# Side-chain choices in a minibinder for a HIT family protein

The target was a HIT family protein from *Xylanibacter rodentium*: MKSDPKNCLYCQNNETLKSLMIEVAKLSVSRVFIFKEQTYRGRCLVAYNGHVDDLNLMSDDERNAFMADVANVTRAMQKIFNPAKINYGAYSDTLEHLHFHLIPKYEDGPDFGGVFRMNPKQVYLTDEEYAQMAEALKKEL

The starting design was an 82-residue minibinder: SSLAELQRELEALDREVEREIARLEAAGDDDGLSQAKQQAIIEVVKLGERAHSPENRAKGYDEPIGRAIAESPVFASLLYNI

Predicted structure:
């Protein structure tokens, strides 16, 4: 189902977006956020700047730049959080704005060896904890 | 706030959101439906954040509230699409 940009939280940069995530930086063709739900500690989200549904709908140059942005966030997350692995998910059936969740997995952490949950048990951090995470990420990007 | 107060707030929010979404779907009001879904997300995240304040985490209120949000079919569906 195709979303209207006026109803897209990424396009509108609205209160809904800000309630769910914290913008850390603007990259070449994307924005990177800390996702506030932190069951997988360090979980980030990279959203393409344009209202584009699928990978095939960008030019080759913009698609390559977007994946380079994702890779740079991966590098920063690896340095800061030292996860065993990062999982990636571009899930949404009804919001047609390309974004990737970057899910750090730890050998002793939740869902290691299995599929991550998009809506796990709803763990939130304090304002200070989010600020420290954002500062660490900004430093590496 | 007590745990019971947080639980009652979540249950009331869950019922109100479910009823509002159903009404807007039946009316075919796509823009109103989008607005109601986004407002519901804002409210449930606010509640989750309150349950995870340092005070409430020290009391152990964070875990049962976080679990209840994750297990709600209404909020699980809304949050999946983000």
């Amino acid at each position: 189902m195709k979303s209207d940009p006026k109803n897209c939280l990424y396009c509108q940069n609205n209160e809904t977006l800000k309630s769910l995530m914290i913008e850390v930086a603007k990259l070449s063709v994307s924005r990177v956020f800390i996702f506030k739900e932190q069951t997988y500690r360090g979980r980030c989200l990279v959203a393409y700047n344009g209202h584009v549904d699928d990978l095939n709908l960008m030019s080759d140059d913009e698609r390559n730049a977007f994946m380079a942005d994702v890779a740079n966030v991966t590098r920063a997350m690896q340095k800061i959080f030292n996860p065993a692995k990062i999982n990636y998910g571009a899930y949404s059936d009804t919001l047609e704005h390309l974004h990737f969740h970057l899910i750090p997995k730890y050998e002793d952490g939740p869902d290691f060896g299995g599929v991550f949950r998009m809506n796990p048990k709803q763990v939130y951090l304090t304002d200070e904890e989010y600020a420290q995470m954002a500062e660490a990420l900004k430093k590496e990007l | 706030s007590s745990l019971a107060e947080l639980q009652r707030e979540l249950e009331a929010l869950d019922r109100e959101v479910e009823r509002e979404i159903a009404r807007l779907e039946a009316a075919g009001d796509d823009d109103g439906l989008s607005q109601a879904k986004q407002q519901a997300i804002i409210e449930v995240v606010k509640l989750g954040e309150r349950a995870h304040s340092p005070e409430n985490r020290a009391k152990g209120y964070d875990e049962p509230i976080g679990r209840a949000i994750a297990e709600s079919p209404v909020f699980a569906s809304l949050l999946y699409n983000i």

The site combined a helical region of the target, including K6, N7, T16 and L20, with loops bearing K36, Y91 to L95 and M118 to Y124. Binder helix 2 stretched from target K6 to Y124, while the binder's tail reached target strand residues H99 and H101.

All structures and effects on binding described here were computed, not measured. Each step was made on the best design so far and compared with it, and every substitution was in the binder.

## The tail and the surrounding helices

The first step, S34Y/N81H, ranked lower than the starting design. Tyrosine lay against target N7, as serine had. In the tail, histidine kept hydrogen bonds to target S92 and D93 but lost those that asparagine had made to T94. Binder D31 and Q38 also lost their bonds to target N7, perhaps disturbed by the nearby tyrosine.

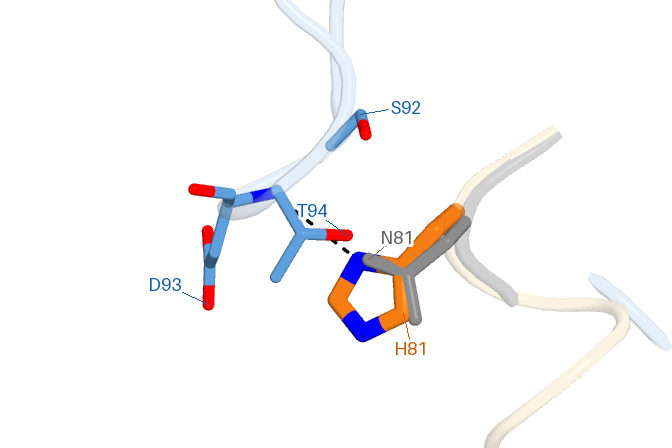
N81H beside target S92, D93 and T94, with the old side chain gray, the new one orange and target residues blue. Each close-up shows one of several predicted models, with close polar atoms joined by dashes; the text counts only contacts that most of the models share.

With I42H/I82F, predicted affinity fell sharply. Binder I42 had rested on target E15 and T16, whereas histidine only grazed E15 and S19. The terminal phenylalanine reached target L9 and L95 but gave up F35 and a backbone hydrogen bond to H99. Either ring may have fitted poorly in place of isoleucine.

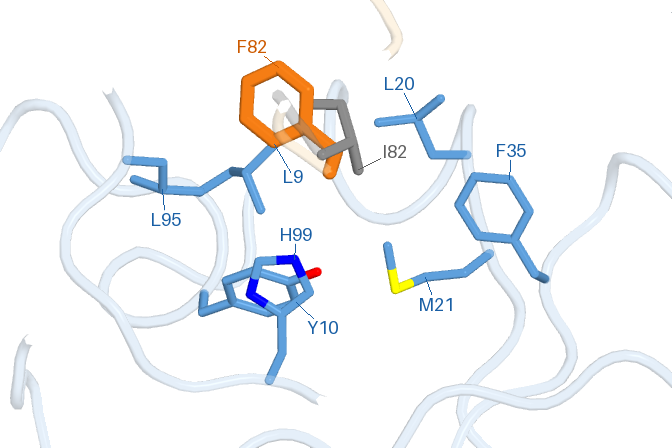
I82F among target L9, Y10, L20, F35, L95 and H99.

P54I/I69P was strongly disfavored by the calculation. Position 54 lost a marginal contact with target T126, and position 69 no longer met target Q122. Proline lacks the amide hydrogen that a helix needs, so distortion of helix 4 could explain why salt bridges to target K36 and E129 also vanished.

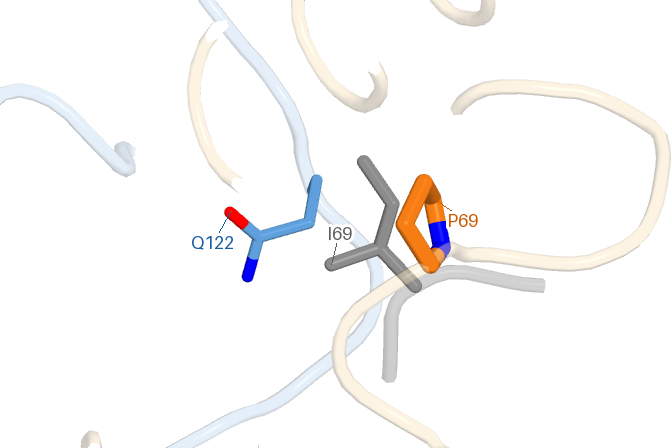
I69P near target Q122.

## The middle of helix 2

I41F/A76T was predicted to weaken binding. Phenylalanine retained isoleucine's contacts with target T16 and L20, and threonine added a hydrogen bond to target N119, but binder Y80 lost its hold on target D93. A new hydrogen bond thus did not guarantee a net gain.

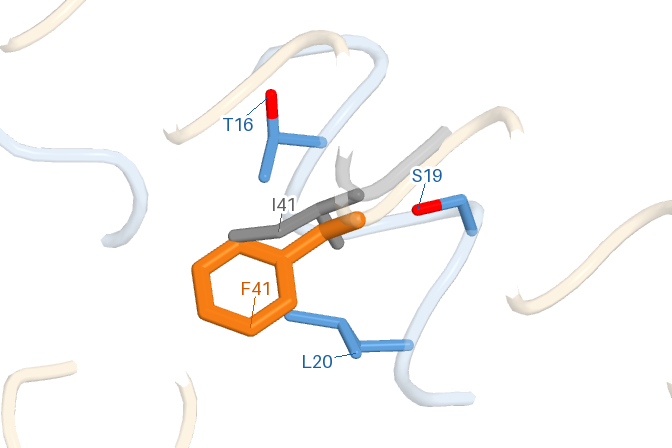
I41F with target T16, S19 and L20.

The next step, I41R/E49A, ranked far lower. The binder could not be placed reliably, so its new contacts were unknown. A plausible reading is that arginine put a charge against nonpolar target L20 while alanine removed the salt bridge to target K36.

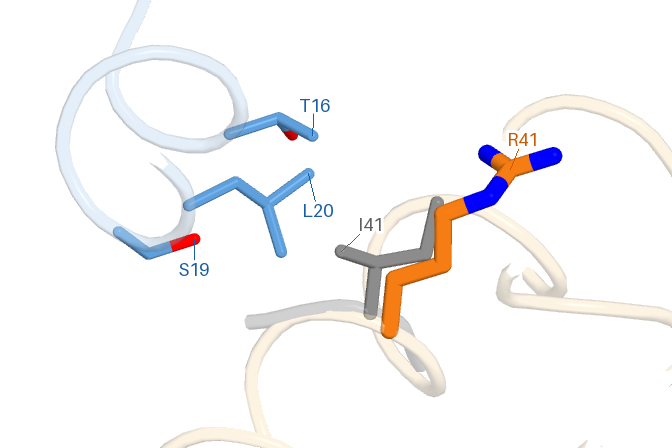
I41R with target T16, S19 and L20.

S34A/I41D was predicted to impair binding severely, and again the binder's position was uncertain. Serine had touched target N7, and isoleucine had covered target T16 and L20. Burying a carboxylate there would be costly, although its effect was not separated from alanine's.

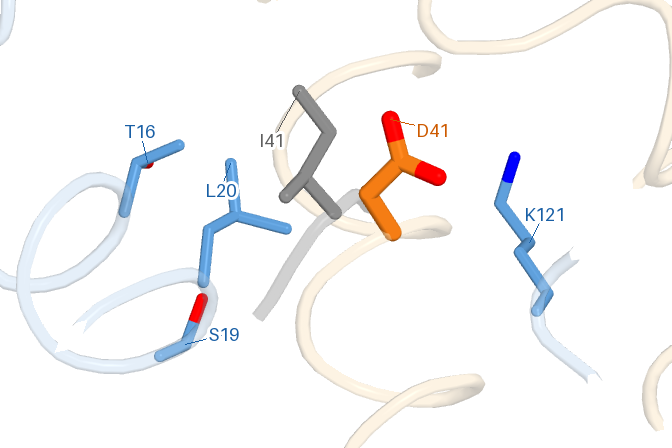
I41D with target T16, S19, L20 and K121.

Predicted affinity dropped steeply with S34V/I41F. Valine still met target N7, but phenylalanine now held target L20 without T16, and binder N81 lost its bond to the backbone of target T94. Because I41F had cost less alongside A76T, the accompanying substitution seemed to matter; β-branched valine may have suited position 34 poorly.

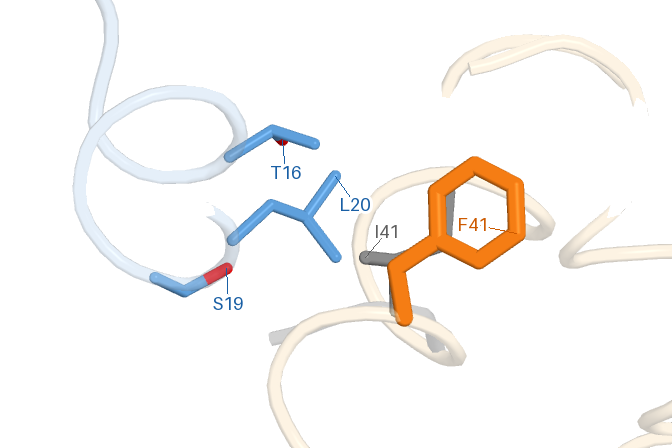
I41F beside target T16, S19 and L20.

## Around the target's M118 to Y124 loop

H52N/Y80S ranked higher than the starting design and became the best design so far. Asparagine preserved histidine's hydrogen bonds to the backbone of target Q122 and Y124 with a smaller side chain. Serine surrendered tyrosine's packing against target Y91, D93 and M118, along with its bond to D93, and merely brushed M118 and N119. The contacts did not explain the gain, but they suggested that the large ring was dispensable.

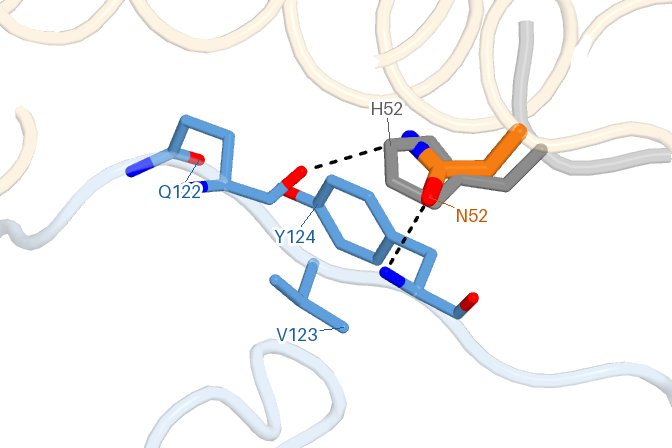
H52N beside target Q122, V123 and Y124.

Added to that design, G32A/L79F was predicted to strengthen binding, and both substitutions were carried forward. Phenylalanine kept leucine's contact with target N119 and also reached target L20, joining binder I41 and I82 on that nonpolar side chain. Position 32 had no lasting target contact before or after, but alanine favors a helix more than glycine does, so either change could have helped.

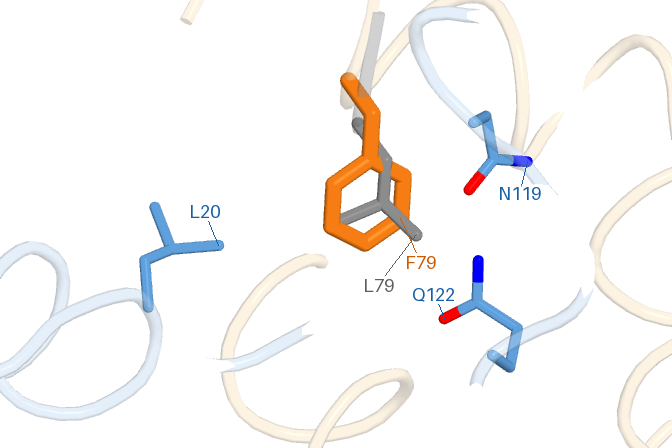
L79F with target L20, N119 and Q122.

D14E/G48A left predicted affinity essentially unchanged and was not kept. Alanine settled against target Y124, which glycine had scarcely reached, while position 14 stayed out of the interface. The extra packing brought no evident benefit in this pair.

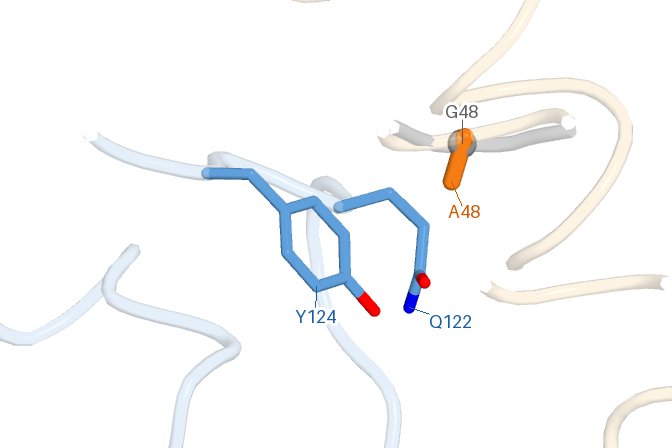
G48A near target Q122 and Y124.

## The beginning of helix 2

The calculation disfavored Q35R/Q38G. Binder Q38 had formed hydrogen bonds with target N14, T16 and the backbone of N7, whereas glycine offered only a backbone bond to T16. Neither residue at position 35 engaged the target steadily, so the loss of Q38 was the likelier cause.

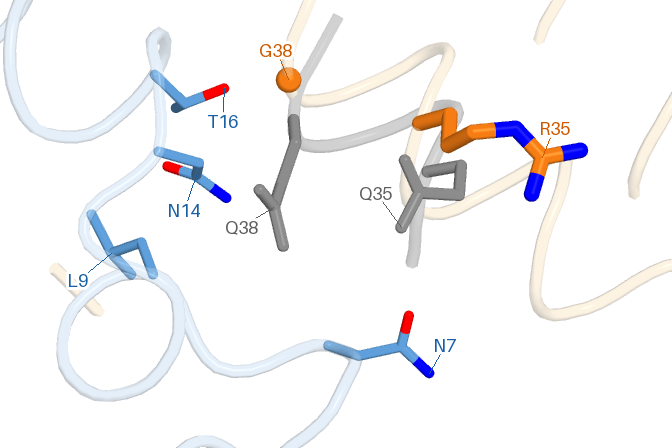
Q38G and Q35R with target N7, L9, N14 and T16.

D31E/E63D ranked lower. The longer acid at position 31 kept the salt bridge to target K6 but lost the hydrogen bond to N7, and the shorter one at 63 gained a salt bridge to target K121. Both charges were conserved, which pointed to side-chain reach or aspartate's weaker preference for helices.

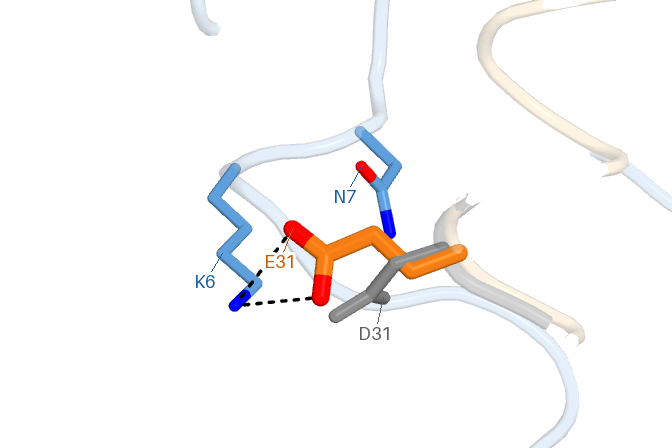
D31E beside target K6 and N7.

## The edge of the site at helix 5

A large fall in predicted affinity followed E63L/A76Y. Position 63 lacked a stable target contact in either form, and tyrosine, like alanine, only skimmed target N119. The contacts left this result unexplained.

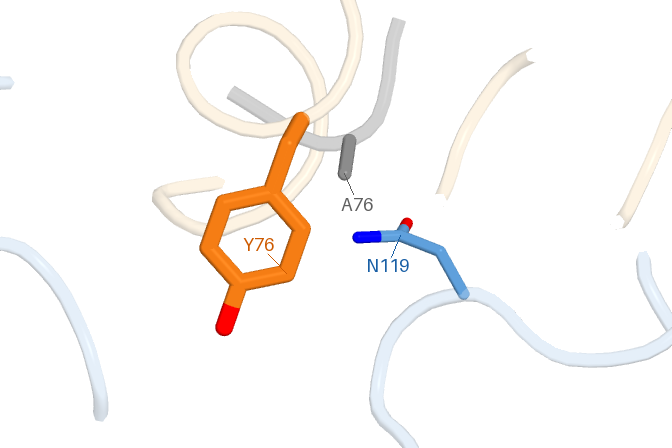
A76Y near target N119.

S77M/S80K was predicted to impair binding. Methionine, like the serine it replaced, found no steady partner, and lysine lost the faint contacts of binder S80 with target Y91 and M118. The longer side chains added nothing to the interface, but so small a change in contacts gave no clear cause.

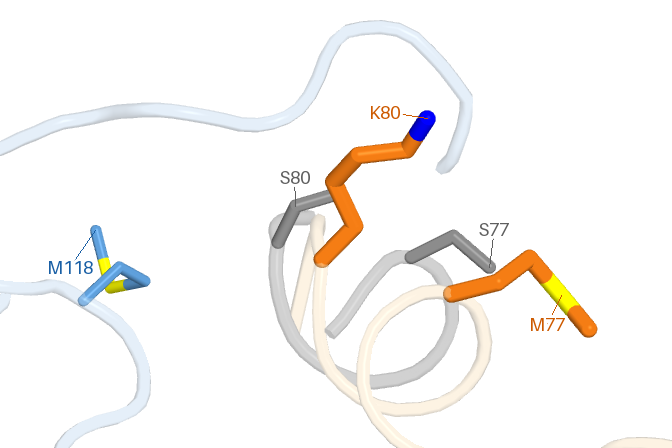
S80K and S77M near target M118.

## The far end of helix 2

Q35N/N52L ranked much lower. Position 35 remained off the interface. Leucine lay against target Q122 and Y124, but its side chain could not hydrogen-bond to their backbone, and binder V45 lost contact with target Y124. Histidine and asparagine had both supplied those bonds, suggesting that position 52 needed a polar group.

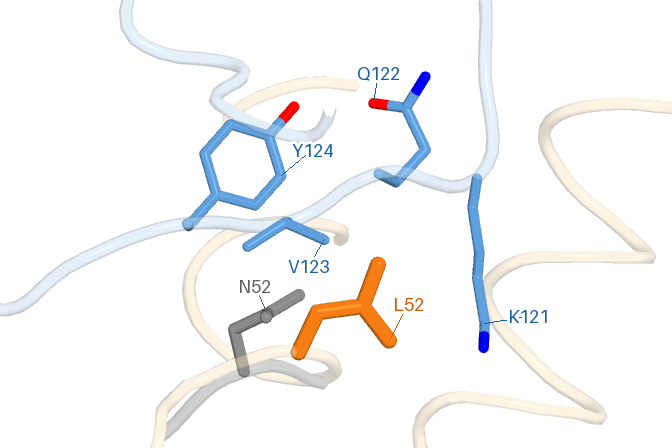
N52L beside target K121, Q122, V123 and Y124.

E49R/G66N was predicted to weaken binding greatly. Arginine placed a positive charge near target K36, where glutamate had formed a salt bridge, and a new bridge to target D127 apparently did not compensate. Asparagine pressed against target K121 and Q122, which glycine had only brushed, and binder N52 lost its bond to the backbone of target Y124. Repulsion and crowding may both have contributed.

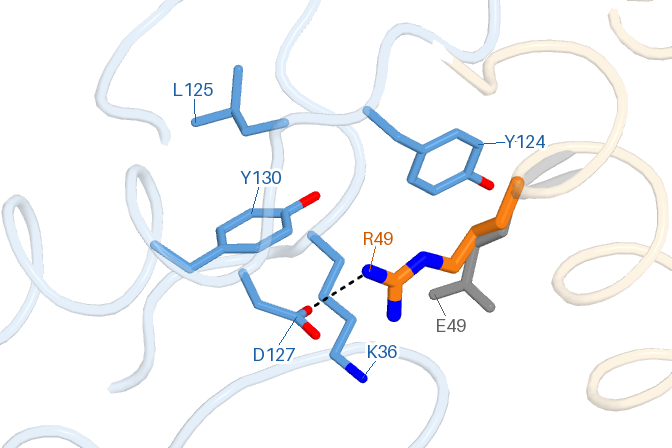
E49R with target K36, Y124 and D127.

## The interface as a whole

The best design overall carried G32A/H52N/L79F/Y80S and ranked higher than the start, with a confidently predicted interface: SSLAELQRELEALDREVEREIARLEAAGDDDALSQAKQQAIIEVVKLGERANSPENRAKGYDEPIGRAIAESPVFASLFSNI

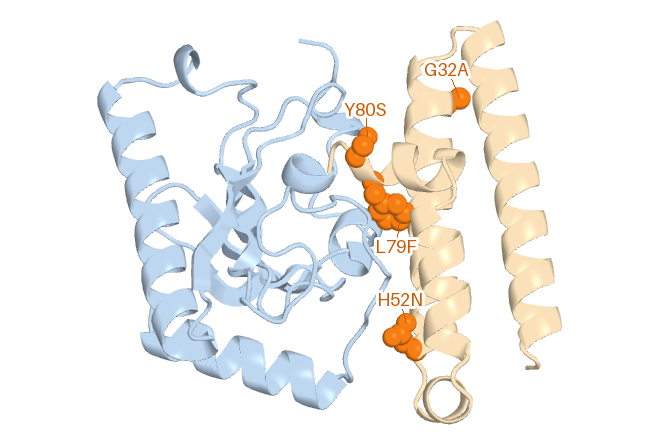
The final complex, with the target pale blue, the binder pale orange and side chains that differ from the start as orange spheres.

The predictions favored a helix 2 that matched the target's alternating polar and nonpolar surfaces. Its polar positions were a short acid at 31 for target K6 and N7, glutamine at 38 for N7, N14 and T16, an acid at 49 for K36, and a compact hydrogen-bonding residue at 52 for the backbone of Q122 and Y124. Between them, aliphatic binder residues I41, I42 and V45 covered target E15, T16, L20 and Y124.

Elsewhere in the binder, the favored design had serine at 34 and 80, isoleucine at 69 against target Q122, and asparagine at 81 beside target S92 and D93. An aromatic ring at 79 and isoleucine at 82 shared target L20.

The predictions disfavored designs with a charge or a ring at binder position 41, rings at 42 and 82, proline in helix 4, a positive charge facing target K36, or no side-chain hydrogen bonding at binder position 38 or 52. Because substitutions came in pairs, each of these single-position preferences remained an inference.